The target is thiol reductase thioredoxin from Flavobacteriales.

Target sequence: MFVEANADDLKTKIEEHQKVMVQYGATWCGNCKITKPKFKRFSREHEDILFIYVDAEKYPESRQLANVSNLPTFASFKNGKLVEEAQGNKIETIEQVLNAIASN

Starting binder sequence: GLDFRLEVYPDEDDPNKLIVELKIPARSIGLPESEYRRYARRVYRRFRRIFRRLGLRISRWQHMYDRENDALDIDFLVEPQ

Predicted structure:
């Protein structure tokens, strides 16, 4: 469903779940505050997908599973592999990354 | 004229740190998007000088173009030197 990561365990989560959707953020990231409620809303529409919010400053092993060059970064994983990633503060950015794993 | 928004508030993880958020409309910049990285670095250097005079340093920063609102967003994490 939706969770906020409280450990550096994203690798375990993507191995345990067929479909995982990630928002990478940080406390100092203004656009992350804008996108987080939009990201949460999508989680209620896709119960077959695990949605995880990951603090990219606190969890370096989880951060390295995607190309987190700017925040927020959205990444989608299917069957333990990165499928799509994008940076941006628009709902369309979230949809792009989500649809890469949801529409199949 | 130049019209931008500036917000300053404490970091939730460390109250000795401040978050500084700046939103600059693209029309106030007057440059193509390809120049925004260089422009953001100029803004960063100016704020770094201001903060240094106040005994502060920037420990993290980034910029992002907000295409929906046609604005350049710049965030700073600021702490005592």
């Amino acid at each position: 469903m939706f969770v906020e990561a409280n450990a550096d365990d994203l690798k375990t989560k993507i191995e345990e779940h067929q479909k995982v959707m990630v928002q990478y953020g940080a406390t100092w990231c203004g656009n992350c505050k804008i996108t987080k409620p939009k990201f949460k809303r999508f989680s209620r529409e896709h119960e077959d997908i695990l949605f995880i919010y990951v603090d990219a400053e606190k969890y370096p092993e989880s951060r390295q599973l995607a190309n987190v060059s700017n925040l927020p970064t959205f990444a989608s994983f299917k069957n333990g592999k990165l499928v799509e990633e994008a940076q941006g503060n628009k709902i369309e950015t979230i949809e792009q990354v989500l649809n890469a794993i949801a529409s199949n | 004229g130049l019209d931008f928004r500036l917000e300053v508030y404490p970091d939730e993880d460390d109250p000795n740190k401040l978050i500084v958020e700046l939103k600059i409309p693209a029309r106030s910049i007057g440059l193509p998007e390809s120049e925004y990285r260089r422009y953001a670095r100029r803004v960063y250097r100016r704020f770094r000088r201001i903060f240094r005079r106040l005994g502060l340093r920037i420990s993290r920063w980034q910029h992002m173009y907000d295409r929906e609102n046609d604005a350049l967003d710049i965030d700073f994490l600021v702490e005592p030197q």

Nothing was measured in a lab: every structure and every effect described here was a computed prediction.

The first design put L2E/L77V into the starting binder, and predicted engagement of the target waned sharply. Binder L2, in a loop, had made no lasting contact, while L77, on the fourth strand, had rested against target W28. After the swaps the binder could not be placed reliably. The shorter valine may have left the tryptophan ring less well covered, but the new charge at position 2 could also have contributed. The starting sequence remained the working design.

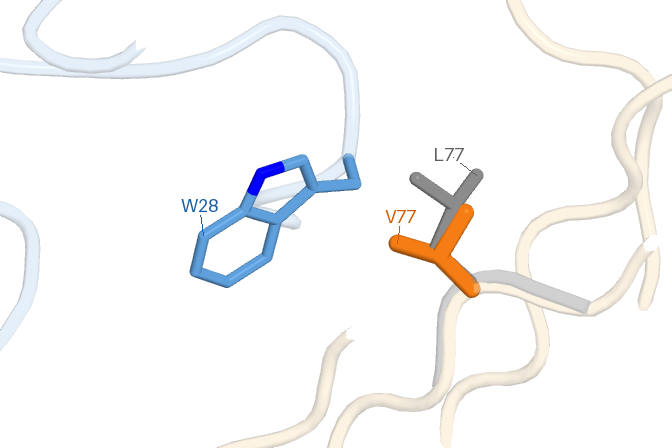
L77V beside target W28, with the old side chain in gray, the new one in orange and target residues in blue. Dashes in these pictures mark polar contacts in a single prediction; the text counts only contacts that most of the models share.

When D66H was introduced, the modelled complex was weaker. Binder D66, on the third strand, had formed a hydrogen bond with target N89. Histidine kept that bond, lay against N89 and also bonded to target N31. The added contacts brought no benefit, perhaps because the ring was too bulky or the negative charge had been useful. D66 was kept.

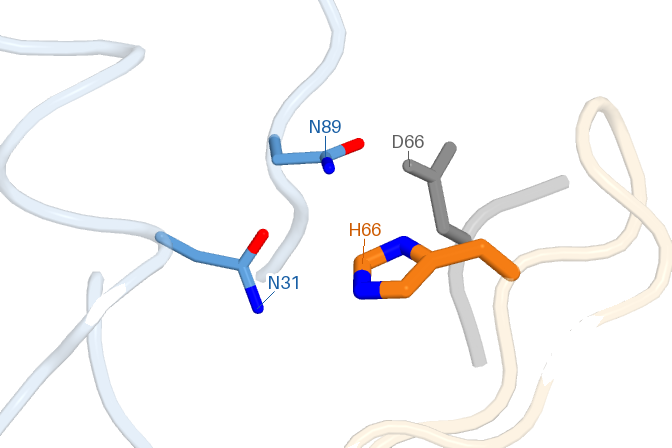
D66H with target N31 and N89.

With F76M on the binder, predicted binding went up against the working design. Neither residue at this fourth-strand position made lasting contact with the target, and elsewhere binder Y9 stopped leaning against target K33, so the contacts did not explain the gain. A flexible methionine might have let the strand settle differently. F76M was carried forward.

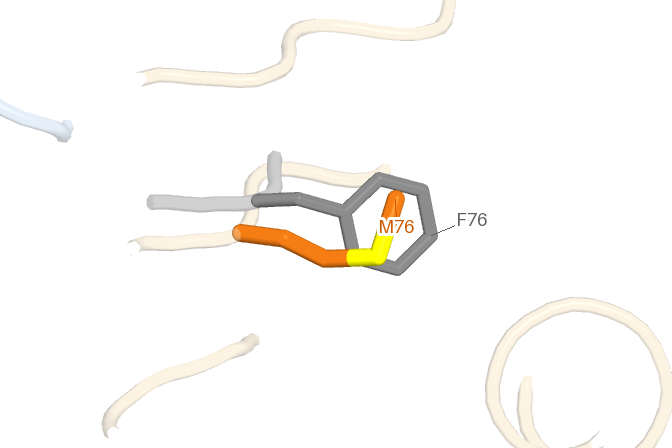
F76M, with no target residue near enough to be drawn.

Swapping in D11K/E12I left a much weaker predicted binder. Both loop residues had met target T27, D11 through a hydrogen bond and E12 by lying against it. The variant had no dependable docked position. Reversing one charge and replacing the other with a hydrocarbon side chain probably made the loop a poor match for this polar patch, though the two effects could not be separated. Both swaps were dropped.

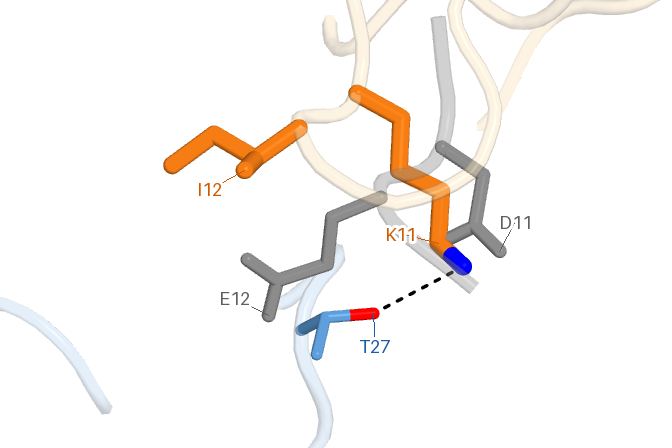
D11K/E12I near target T27.

Predicted engagement of the target by the I19V variant intensified. Isoleucine, on the binder's second strand, had sat against target W28, and valine did the same. Both are branched, hydrophobic residues that suit a strand, and valine is shorter by one carbon. The unchanged contact offered no clear explanation, although the smaller residue may have seated the ring more comfortably. I19V joined F76M in the working design.

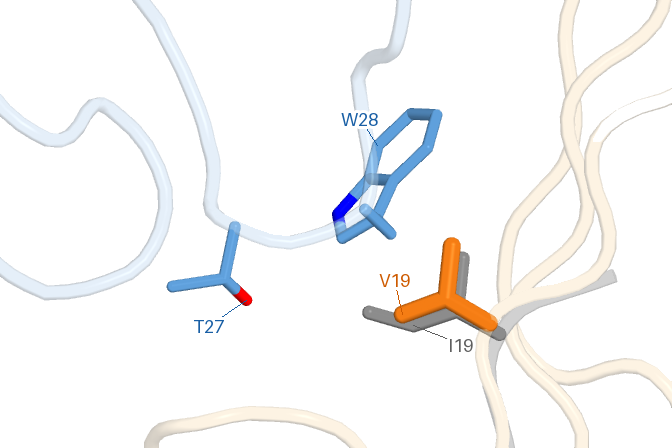
I19V with target T27 and W28.

When D66M was introduced, the complex was predicted to be looser. Methionine traded the aspartate's hydrogen bond to target N89 for nonpolar contact with N31 and N89, and binder M64 lost touch with target N31 and P72. As with histidine, a larger, uncharged residue seemed a poor fit between the asparagines, and here it may also have disturbed a neighbor. The swap was set aside.

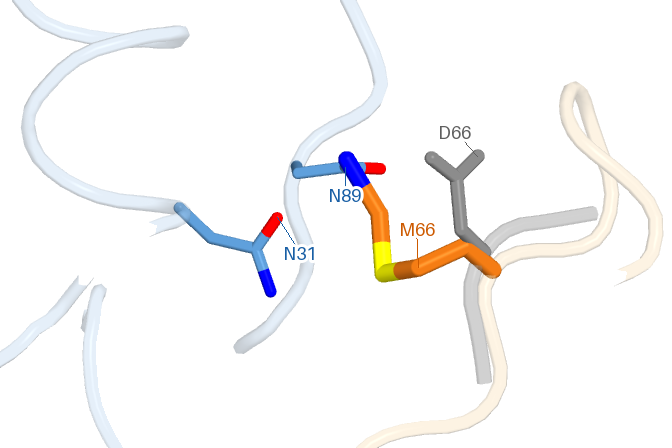
D66M with target N31 and N89.

D75E on the binder brought predicted binding down. D75, on the fourth strand, had nestled against target W28 and C29 and hydrogen-bonded to the backbone of G30. Glutamate kept all this, pressed against G30 and added bonds to N31, including its backbone. Binder D13 also came up against target T27, but binder M64 came away from target P72. The extra reach may have shifted the binder, so that contacts gained locally cost fit elsewhere. D75 stayed.

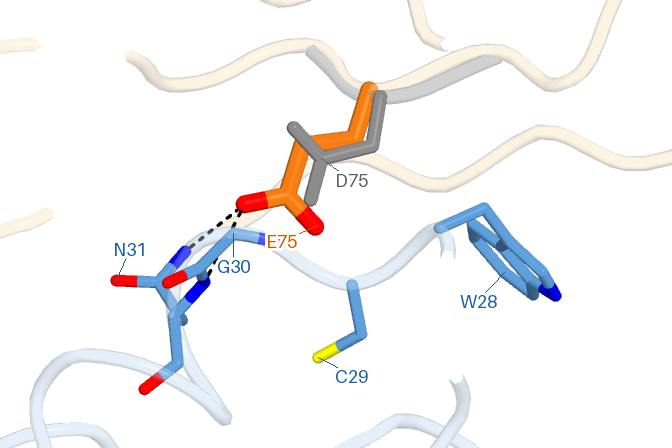
D75E with target W28, C29, G30 and N31.

Swapping in D13N/D66L made for a weaker binder in the prediction. Loop residue D13 had formed a salt bridge with target K58 while sitting near the like-charged D55. Asparagine removed both the attraction and the repulsion, and only grazed T27, D55 and K58. Leucine at 66 touched target N31 and N89 without the hydrogen bond. The loss agreed with the earlier results at 66, so the effect of D13N itself remained unknown. Neither swap was kept.

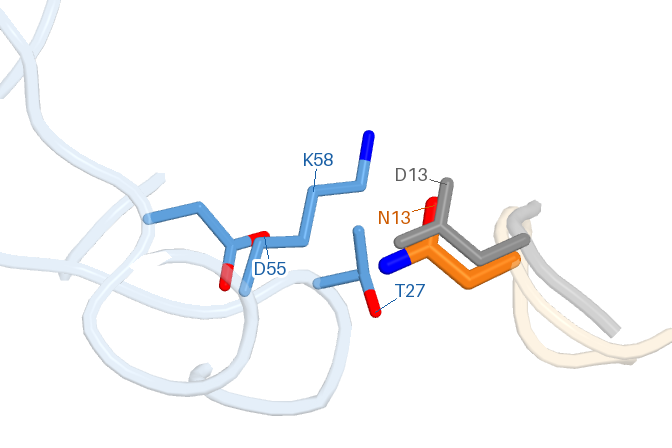
D13N with target T27, D55 and K58.

Modelled engagement by the D11Y/E68Y variant fell steeply. Binder D11 had supplied a hydrogen bond to target T27, while E68, in another loop, had only brushed target K38. No trustworthy arrangement of the complex emerged. Large aromatic rings may have crowded the interface, or the lost negative charges may have mattered on a target with several nearby lysines. The working design was unchanged.

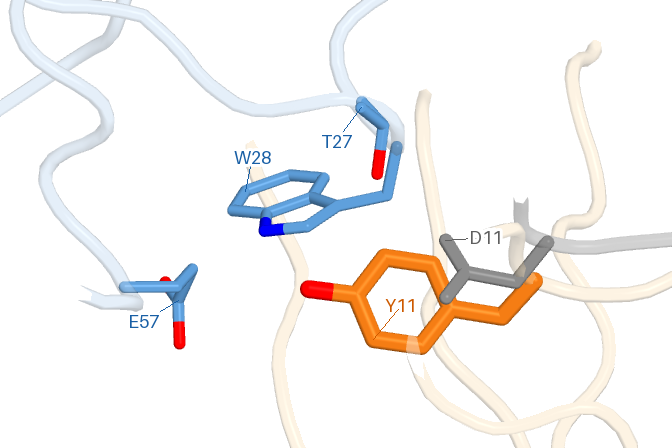
D11Y with target T27, W28 and E57.

When E12Q/D75Y was introduced, the predicted complex was far weaker. Binder E12 had lain against target T27, and D75 had fitted closely along target W28, C29 and G30. The variant's placement was too uncertain to read new contacts from. Since even glutamate had been unfavorable at 75, the much larger tyrosine was the likelier cause, although E12Q was never tested alone. The pair was discarded.

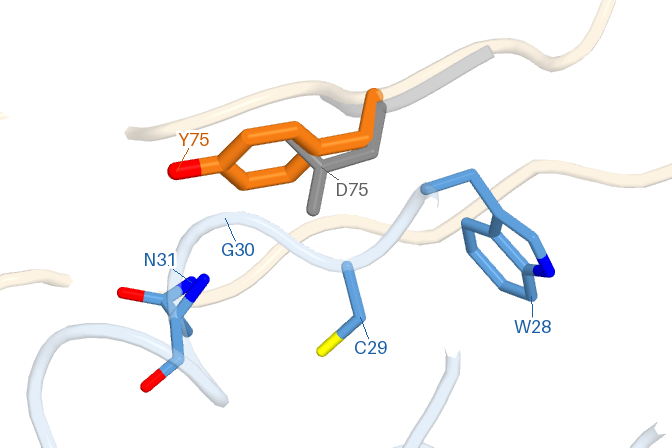
D75Y with target W28, C29, G30 and N31.

With E21Q/R60Y on the binder, predicted binding dropped a long way. E21, on the second strand, had paired with target K33. R60, on the third, had both lain against target W28 and formed a salt bridge with E57. No credible docking was found for the variant. Tyrosine can cover a ring but cannot supply arginine's positive charge, and glutamine lacks glutamate's negative one, so either swap might have contributed. Neither was carried forward.

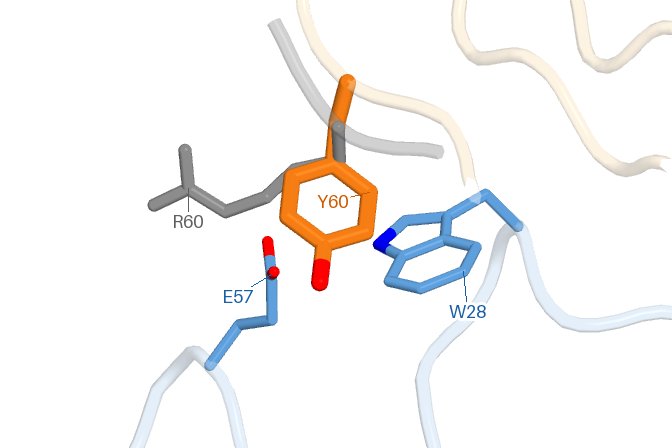
R60Y with target W28 and E57.

Swapping in M64Y/D75I left the binder with much lower predicted affinity. M64, on the third strand, had fitted against target N31, P72 and G88, and D75 had bonded to the backbone of target G30. The variant did not settle into a reliable position. Isoleucine cannot make that hydrogen bond, and a rigid tyrosine may not have fitted where methionine could bend. Both original residues were retained.

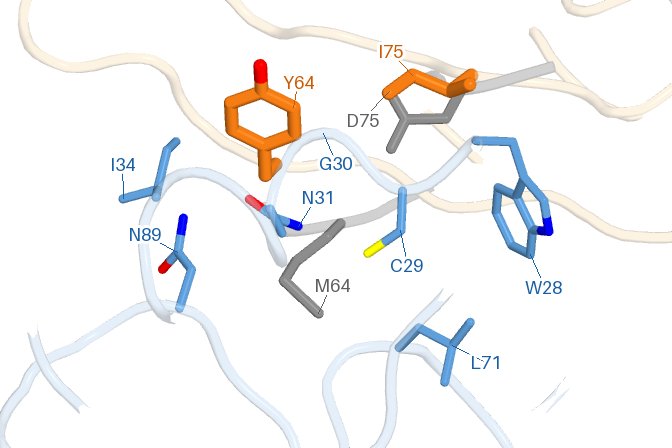
M64Y/D75I with target residues including W28, G30, N31, L71 and N89.

Engagement of the target by the D13Q/E21L variant was predicted to wane greatly. Binder Q13 touched target T27 and K58, but without the aspartate's salt bridge. L21 gave up the bridge to target K33 and found no steady partner, and binder Y9 lost its hydrogen bond to K33 as well. Stripping polar partners from both lysines plausibly explained the drop, though each swap's share was unknown. The pair was dropped.

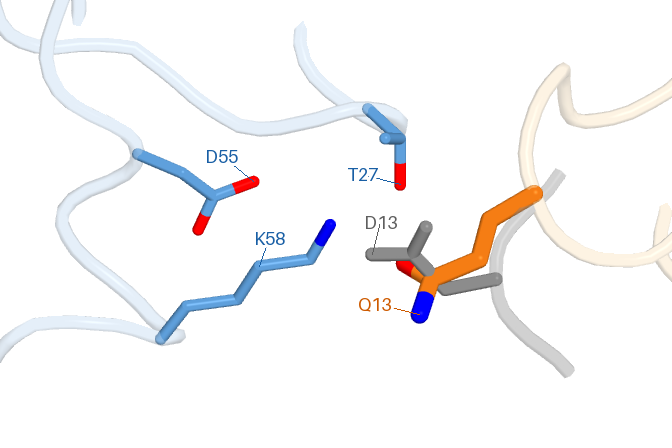
D13Q with target T27, D55 and K58.

When W61Q was introduced, the modelled complex was essentially no different. Binder W61, on the third strand, had only skimmed target W28, and glutamine made no lasting contact. Side chains on a strand alternate between its faces, so position 61 probably pointed away from the surface that R60 and Q62 presented to the target. The working design kept W61.

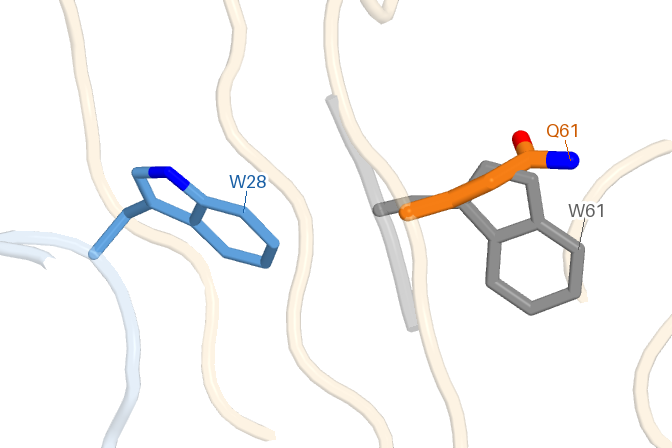
W61Q near target W28.

M64T on the binder lowered predicted binding. Threonine formed a new hydrogen bond to target N70 but gave up methionine's contacts with N31, P72 and G88. This single swap suggested that a long, nonpolar side chain reaching the proline and glycine was worth more than a short, polar one with an added bond. M64 stayed.

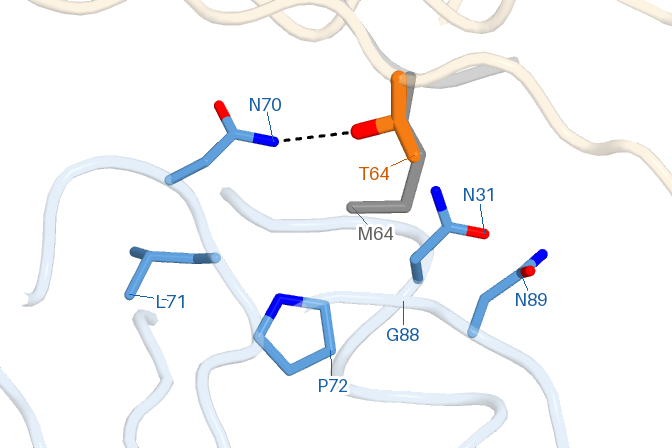
M64T with target N31, N70, L71, P72, G88 and N89.

Swapping in E21N/R67E gave a stronger predicted binder. At position 21, the salt bridge to target K33 was replaced by a hydrogen bond from the shorter asparagine to the backbone of target W28. Loop residue R67 had been in only marginal contact with target K90, a like charge, whereas E67 formed a salt bridge with it. Either new interaction could have driven the gain, but the bridge from 21 to K33 was evidently dispensable in this setting. Both swaps entered the working design.

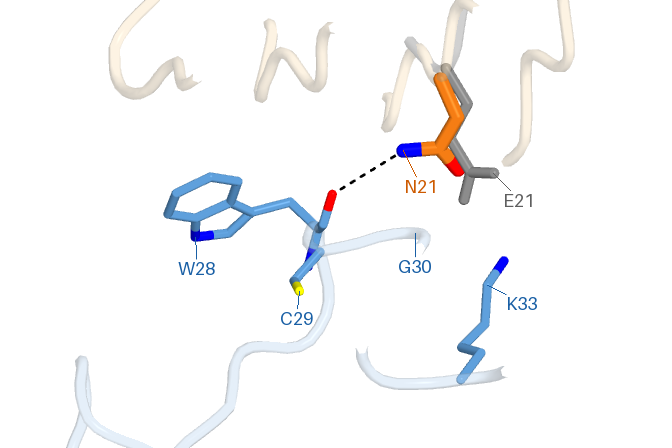
E21N with target W28, C29, G30 and K33.

Predicted engagement by the R27A variant persisted about unchanged. Neither arginine nor alanine in this binder loop made steady contact with the target, which probably explained why removing a long, charged side chain mattered so little. The swap was not adopted.

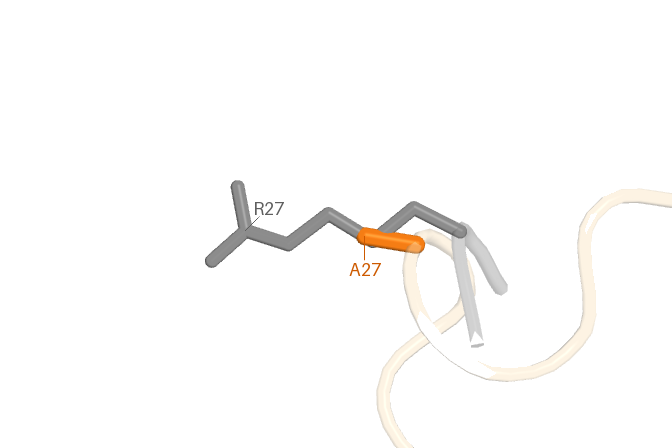
R27A, with no target residue close enough to be drawn.

The best design overall carried I19V/E21N/R67E/F76M. It was predicted to bind far better than the starting sequence, and its interface was modelled with confidence.

Final binder sequence: GLDFRLEVYPDEDDPNKLVVNLKIPARSIGLPESEYRRYARRVYRRFRRIFRRLGLRISRWQHMYDEENDALDIDMLVEPQ

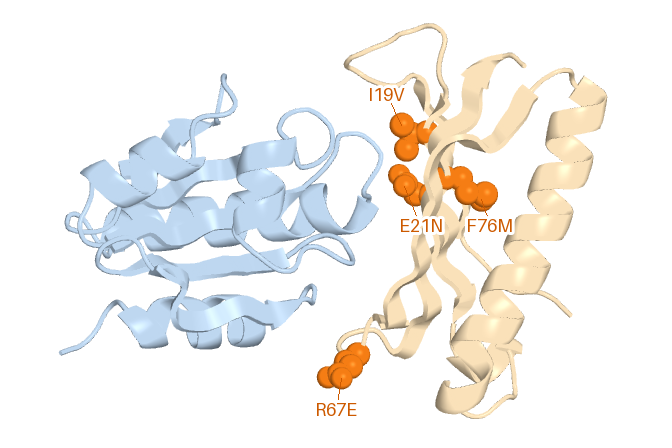
The whole final complex, with the target in pale blue, the binder in pale orange and the side chains that differ from the start as orange spheres.

Taken together, the predictions favored a binder that surrounded target W28 with closely fitting side chains: V19, L77, R60, Q62 and D75. Valine was preferred to isoleucine at 19. The neighboring target backbone suited short polar residues, with binder N21 bonding to W28 and D75 to G30, while binder D73 bonded to the side chain of target N31. Further along, binder Q62 and H63 held target L71 and N70 through backbone hydrogen bonds. Position 64 favored a long, flexible, nonpolar methionine against target P72 and G88, and position 66 a compact aspartate facing N89. Away from the contacts, methionine was preferred to phenylalanine at 76.

Around this center, the favored design matched the target's charges. Binder D13, E67 and E68 paired with target K58, K90 and K38, and binder R60 with target E57. Binder Y9 bonded to target K33, and the acidic D11 and E12 met target T27. Support for these residues came from the modelled contacts or from paired swaps, so their individual worth was less certain.

The predictions argued against larger side chains at 66 and 75, even those that added contacts, and against shortening 64 to threonine. They also disfavored paired swaps that removed acidic residues from the loop at 11 to 13. Binder positions 27 and 61 tolerated the swaps tried, and seemed to contribute little to predicted binding.